# Substitutions in a minibinder against a Pedobacter RidA family protein

The target is a RidA family protein from Pedobacter.

Target sequence: MKKISITAIAILFSIASYAQNLNDKPFSAFREAGGLIFLSGQVGVPAPSFDQEVNQVFEKINTILISAGSSMDKIITVTVYLKDFGQYAKFNTLYKNYFKPPFPSRTCIGIAHLPQKASVEITVTARK

Starting binder: DEDYTPVYPFLMADGRLVVRVYGKIESPEKKREMERLARELAEKLAKRLGAKGIDFEVVSHPNHPFSDEEVLERLRRLL

The two are predicted to dock like this:
């Protein structure tokens, strides 16, 4: 088990608390029930490229999970919405960088539109 | 969307600690300073978390709500 300093934990919580502030939105960043954490879908726009959009989505998911007392390795299911399914192979290559086996269960669906002109939206459910 | 955080540390599955910084990038000088601070933050967090390595990236985001100096200040506070 890796040692984590109190200062490193405080830095991560500081960033997580800041990113969690969605005060004017009609939805929560996450809700908690039955030992599970349910995240709202995350988009990574505006972003300069599809790769950075995907990176930013996972960065946002990680931030919310930390603020909820969870972590990326506790994700049990992932739902992916892609606007351009021609990016599916590239998406999978980027996706693998964020998970260790066993991978979460996954649904990946092509769609016509996402908010904020996003190319990707991802939601997750994680254990607490 | 206005809910944009400019600095994201992330412990990747391969064990690298990656710090991504999003900013307008008003000049090459500002970019280099952001890179220097991002690397320093990645090194600090990697040491404390026992990461296998580091990486960092400064990503140009022209419509970012923070000025480059505000992004730099946030990086400095994290160090």
């Amino acid at each position: 088990m890796k040692k984590i300093s109190i200062t490193a934990i405080a830095i991560l919580f500081s960033i997580a608390s800041y990113a969690q502030n969605l005060n004017d939105k009609p939805f929560s960043a996450f809700r908690e029930a039955g030992g599970l954490i349910f995240l709202s879908g995350q988009v990574g726009v505006p972003a300069p490229s599809f790769d950075q959009e995907v990176n930013q989505v996972f960065e946002k998911i990680n931030t919310i999970l930390i603020s909820a007392g969870s972590s990326m390795d506790k994700i049990i299911t992932v739902t992916v919405y892609l606007k351009d399914f021609g990016q599916y192979a590239k998406f999978n290559t980027l996706y693998k960088n964020y998970f260790k086996p066993p991978f979460p269960s996954r649904t990946c669906i092509g769609i016509a539109h996402l908010p904020q002109k996003a190319s990707v939206e991802i939601t997750v459910t994680a254990r607490k | 969307d206005e809910d944009y955080t400019p600095v994201y540390p992330f412990l990747m599955a391969d064990g690298r600690l990656v710090v991504r910084v999003y900013g307008k990038i008003e000049s090459p000088e500002k970019k280099r300073e952001m890179e220097r601070l991002a690397r320093e933050l990645a090194e600090k967090l990697a040491k404390r978390l026992g990461a296998k390595g580091i990486d960092f990236e400064v990503v140009s985001h022209p419509n970012h709500p923070f000025s480059d100096e505000e992004v730099l200040e946030r990086l400095r506070r994290l160090l």

All structures and outcomes here are computed rather than measured, with each substitution's effect inferred from a prediction of the interface.

## R20A

Binder Arg20, on the second strand, lies against target Asn55 and forms a salt bridge with Glu59. If we introduce R20A, what we see is far looser predicted binding. The mutant has no reliable pose, probably because alanine offers neither the reach nor the charge to pair with Glu59.

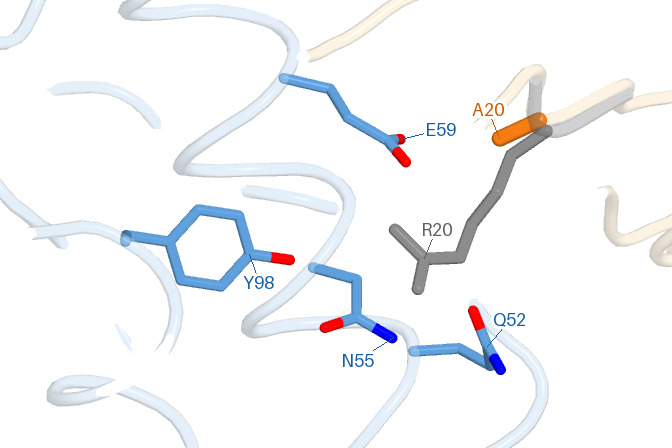
R20A overlaid on the earlier pose near target Asn55 and Glu59, with the old side chain gray, the new one orange and target residues blue. In every panel, a dashed line is a polar contact in that particular model; the discussion ignores those that don't recur across predictions.

## Y22I

On the same strand, binder Tyr22 rests on target Gln56 and hydrogen-bonds to Glu59. Binding-wise, the Y22I mutant is predicted to be severely impaired, with no trustworthy placement on the target. Isoleucine suits a strand, but it lacks the ring and hydroxyl that this polar patch seems to need.

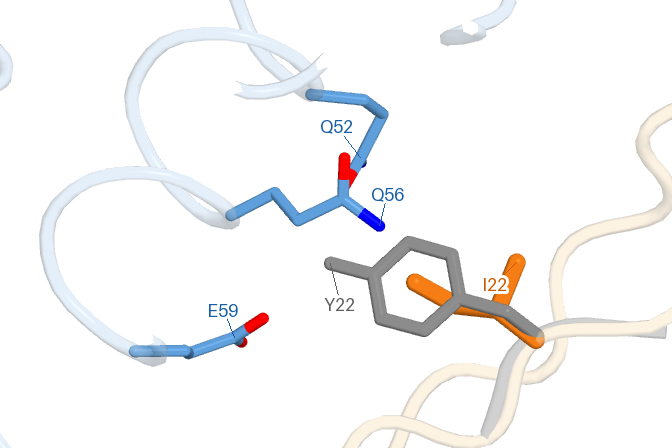
Y22I overlaid on the earlier pose, with target Gln52, Gln56 and Glu59.

## P9Y

Binder Pro9, in the first strand, touches target Ile15. For P9Y, computed binding to the target is much lower. No dependable pose emerges, so I can only infer that tyrosine is too bulky here or that proline helps shape the strand.

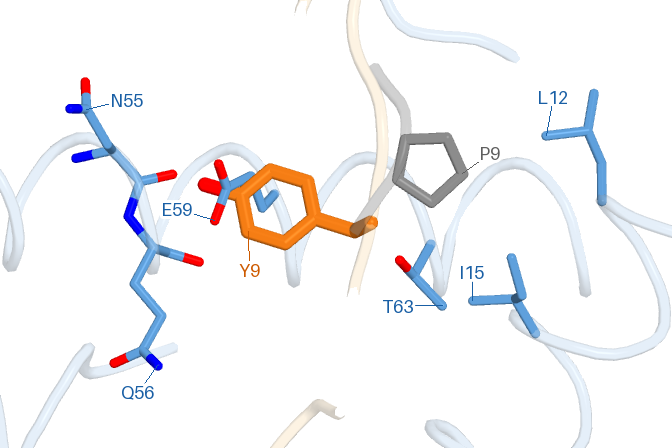
P9Y overlaid on the earlier pose, with target residues including Leu12 and Ile15.

## H64Y

Binder His64 sits in a loop and makes no consistent target contact. With H64Y, the predicted effect on binding is favorable. Tyrosine meets target Val45 and hydrogen-bonds to Gln56, while binder Tyr4 picks up target Lys60 and Gln116. The longer aromatic side chain likely spans a gap that histidine leaves open. This mutant becomes the best design so far.

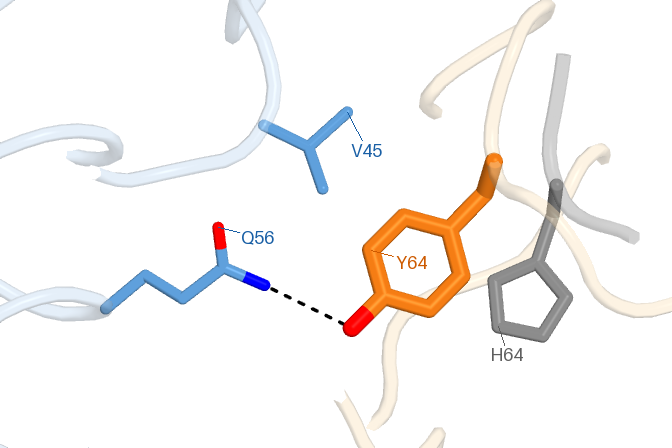
H64Y beside target Val45 and Gln56.

## F10M

Binder Phe10, on the first strand, nestles among target Glu59, Asn62, Met72 and Tyr98. Introduce F10M, and we see tighter predicted binding. Methionine has the same neighbors, so contacts alone don't explain the gain, though a flexible chain may fit better than a rigid ring. F10M is carried forward with H64Y.

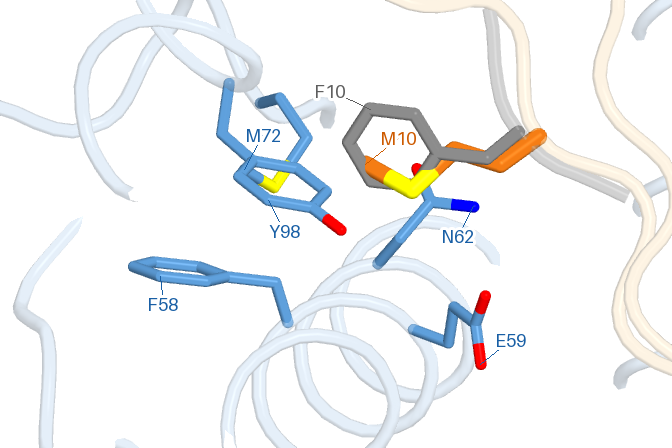
F10M among target Phe58, Glu59, Asn62, Met72 and Tyr98.

## Y64K

In the best design so far, the binder's loop residue Tyr64 contacts target Val45 and Gln56. The Y64K mutant is impaired in modelled binding. Lysine only grazes Gln56, and binder Tyr4 loses target Val45 and Lys60. Length alone is apparently not enough without tyrosine's broad face, so Tyr64 stays.

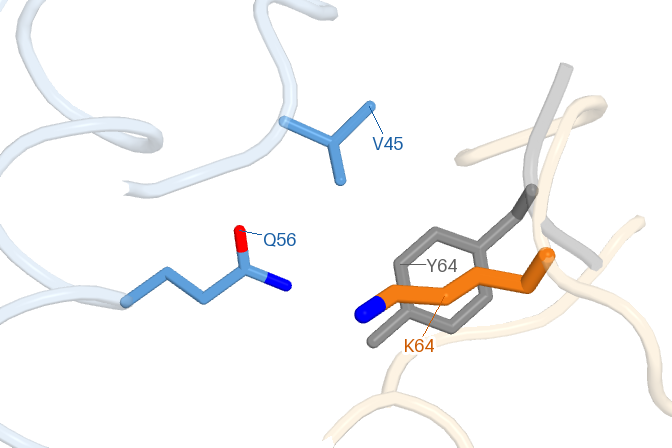
Y64K beside target Val45 and Gln56.

## E2D

Binder Glu2, in the N-terminal loop, just brushes target Tyr18 and Asn21. For E2D, predicted binding is about steady. A backbone hydrogen bond links the new aspartate with Asn21, and binder Tyr4 bonds to the backbone of target Gly44. Contacts near a presumably mobile terminus may be worth little, and Glu2 is retained.

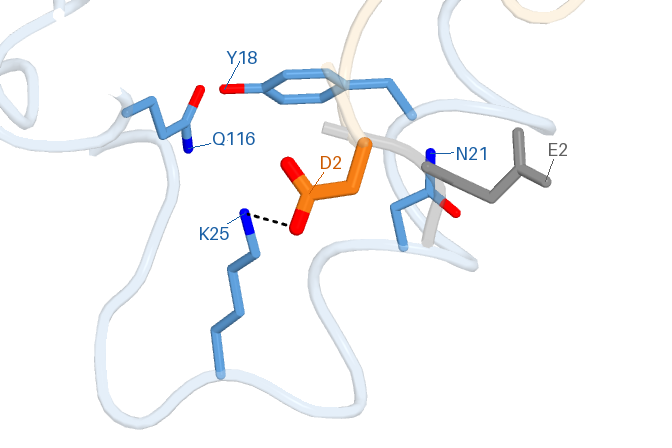
E2D with target Tyr18, Asn21, Lys25 and Gln116.

## R20H

R20H replaces the binder arginine that touches target Asn55 and pairs with Glu59. The computed call on binding is strongly unfavorable. Histidine still hydrogen-bonds to Glu59, but the salt bridge goes, as do contacts from binder Glu57 to target Gln52 and from binder Val59 to target Pro48. A shorter, mostly neutral side chain seems a poor stand-in, so Arg20 stays.

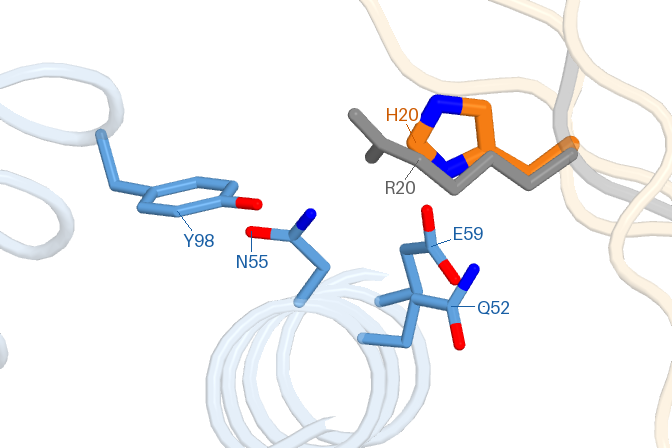
R20H with target Gln52, Asn55, Glu59 and Tyr98.

## R20E

R20E reverses the charge of binder Arg20, the salt-bridge partner of target Glu59. What we see is far looser predicted binding, with no credible pose. The two carboxylates would likely repel each other. Together with alanine and histidine, this suggests that the position needs both length and positive charge.

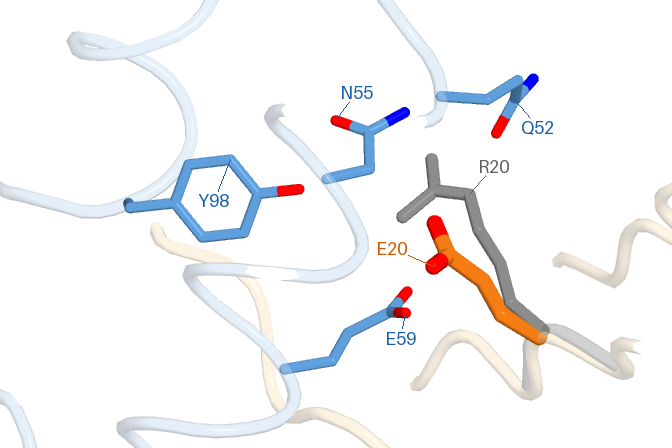
R20E overlaid on the earlier pose, with target Gln52, Asn55, Glu59 and Tyr98.

## E2I

E2I puts a hydrophobe in place of binder Glu2, which hardly reaches target Tyr18 and Asn21. Binding-wise, the mutant is predicted to be essentially unchanged. Yet isoleucine contacts target Ala19, Lys60, Thr63 and Ile64, with backbone hydrogen bonds to Gln42 and Lys60, and binder Asp1 forms a salt bridge with that lysine. The extra contacts don't account for the flat result, and E2I is not kept.

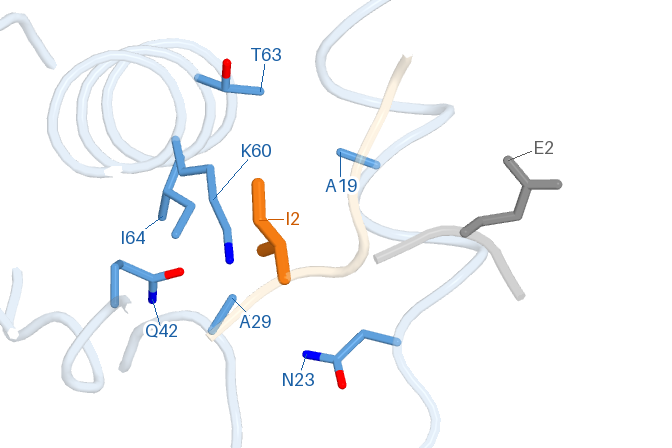
E2I with the old binder overlaid on the new pose, near target Ala19, Gln42, Lys60, Thr63 and Ile64.

## Y8G

Binder Tyr8, on the first strand, lies across target Glu59 and Lys60. For Y8G, modelled binding is lower. Glycine scarcely reaches Glu59 and the binder shifts, with its Tyr4 leaving target Lys60 and its Tyr64 losing the hydrogen bond to Gln56. The tyrosine probably helps seat the binder on this helix, and it stays.

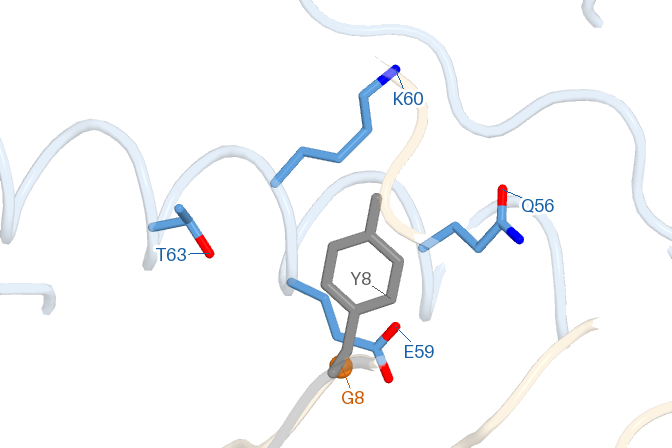
Y8G with target Gln56, Glu59, Lys60 and Thr63.

## R48Y

Arg48, on the binder's first helix, leans on target Thr7. For R48Y, the predicted verdict on binding is favorable. Tyrosine covers target Ser5, Thr7 and Ala8, while binder Met10, Leu45 and Leu49 gain target Phe58, Ala8 and Ile4, respectively. A flat ring plausibly suits these small, uncharged residues better than a flexible cation does. R48Y joins H64Y and F10M in the best design so far.

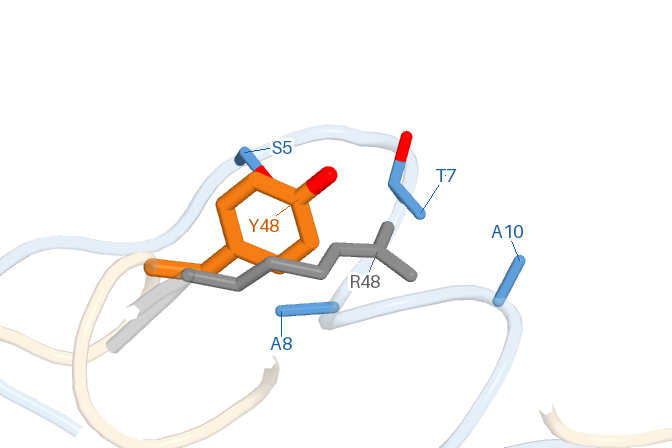
R48Y against target Ser5, Thr7, Ala8 and Ala10.

## E2D again

Binder Glu2 now skims target Ala19 and Asn21. If we introduce E2D here, we see roughly steady predicted binding. Aspartate only brushes target Asn21 and Asn23, and binder Tyr4 comes off target Lys60. Position 2 again looks peripheral, so the glutamate remains.

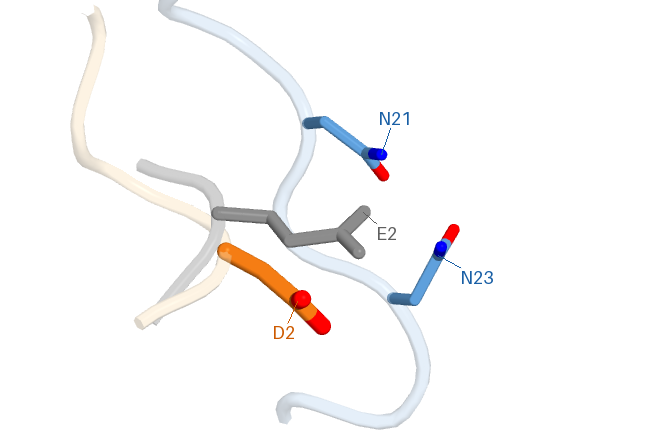
E2D near target Asn21 and Asn23.

## P28E

Binder Pro28, in the first helix, has no lasting contact with the target. The P28E mutant is about unchanged in computed binding. Glutamate finds no partner either, as might be expected away from the interface, and is not adopted.

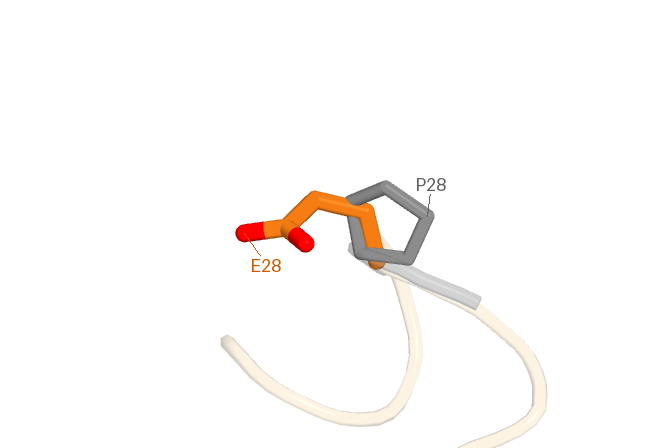
P28E, with no target residue close enough to draw.

## Y8F

Y8F removes only the hydroxyl from binder Tyr8, whose side chain rests on target Glu59 and Lys60. Predicted binding to the target is lower. Phenylalanine keeps those contacts, although binder Tyr4 loses target Lys60. The contacts don't fully explain the drop, but with Y8G it suggests that a ring alone falls short and the hydroxyl suits these charged surroundings. Tyr8 stays.

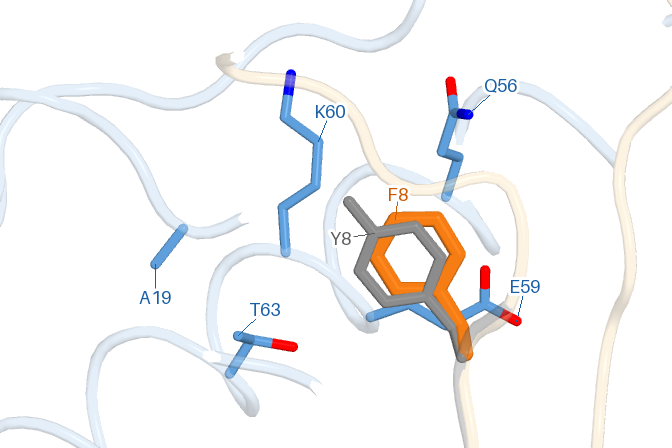
Y8F with target residues including Glu59 and Lys60.

## L45F

Binder Leu45, on the first helix, fits against target Ala8 and Ile11. With L45F, the modelled effect on binding is unfavorable. Phenylalanine contacts target Leu12 instead, and although binder Leu49 gains target Ile9, binder Tyr48 loses target Ser5, Thr7 and Ala8. The larger ring probably disturbs the fit between the helices, so leucine is retained.

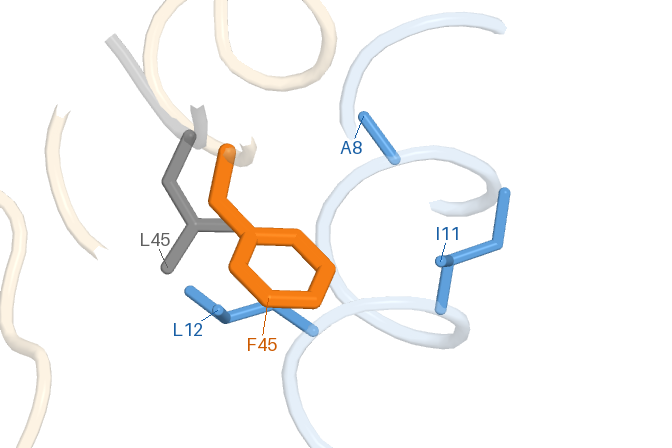
L45F with target Ala8, Ile11 and Leu12.

## L49E

One helical turn along, binder Leu49 touches target Met1, Ile4 and Ala8. Introduce L49E, and we see looser predicted binding. Glutamate hydrogen-bonds to target Ser5 and Thr7 and the backbone of Ile6 and Thr7. The binder shifts, and despite new contacts near its N-terminus, its Pro9, Met10 and Leu45 lose target Ile15, Phe58 and Ala8, respectively. The polar bonds apparently don't repay the lost hydrophobic packing, and Leu49 stays.

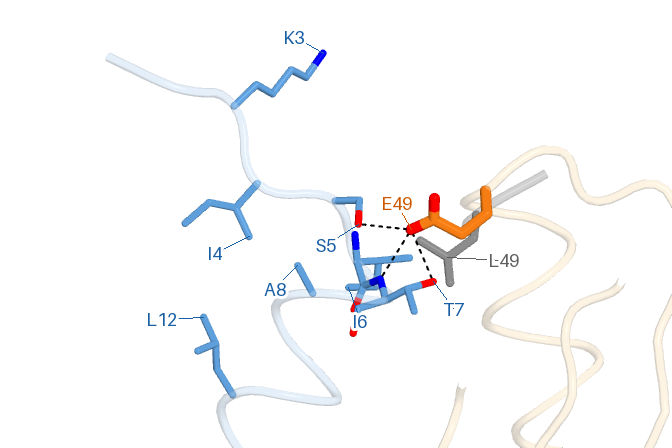
L49E with target Lys3 through Ala8 and Leu12.

## What this target wants from a binder

The best design overall carries F10M, R48Y and H64Y. It has a confidently modelled interface and far better predicted binding than the start.

Final binder: DEDYTPVYPMLMADGRLVVRVYGKIESPEKKREMERLARELAEKLAKYLGAKGIDFEVVSHPNYPFSDEEVLERLRRLL

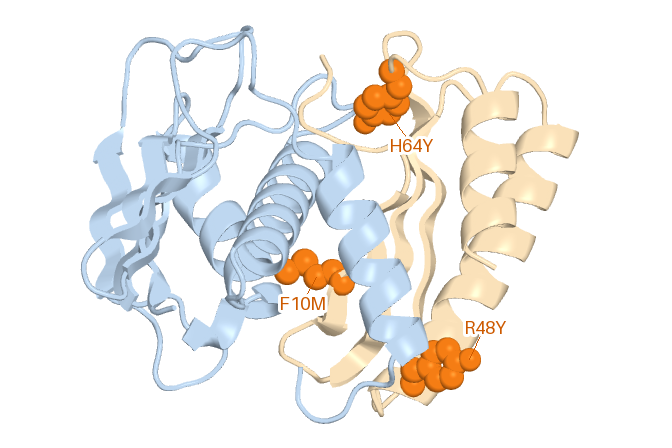
The whole final complex, with the target pale blue, the binder pale orange and the side chains that differ from the start as orange spheres.

Around target Glu59, the predictions favor a long cation at binder position 20, tyrosines at 8 and 22, and methionine at 10, reaching toward target Phe58, Met72 and Tyr98. They also favor tyrosine at binder position 64, though its partner varies between models and is target Pro46 in the final one.

Along the target's largely hydrophobic N-terminal stretch, they favor binder Pro9, leucines at 45 and 49, and tyrosine at 48. Binder positions 2 and 28 appear indifferent to the substitutions tried.

The predictions argue against removing the positive charge at binder position 20, trimming Tyr8 or Tyr22, adding bulk at 9 or 45, and placing a charge at 48, 49 or 64. Extra contacts alone are a poor guide, especially near the binder's N-terminus or when they displace existing hydrophobic packing.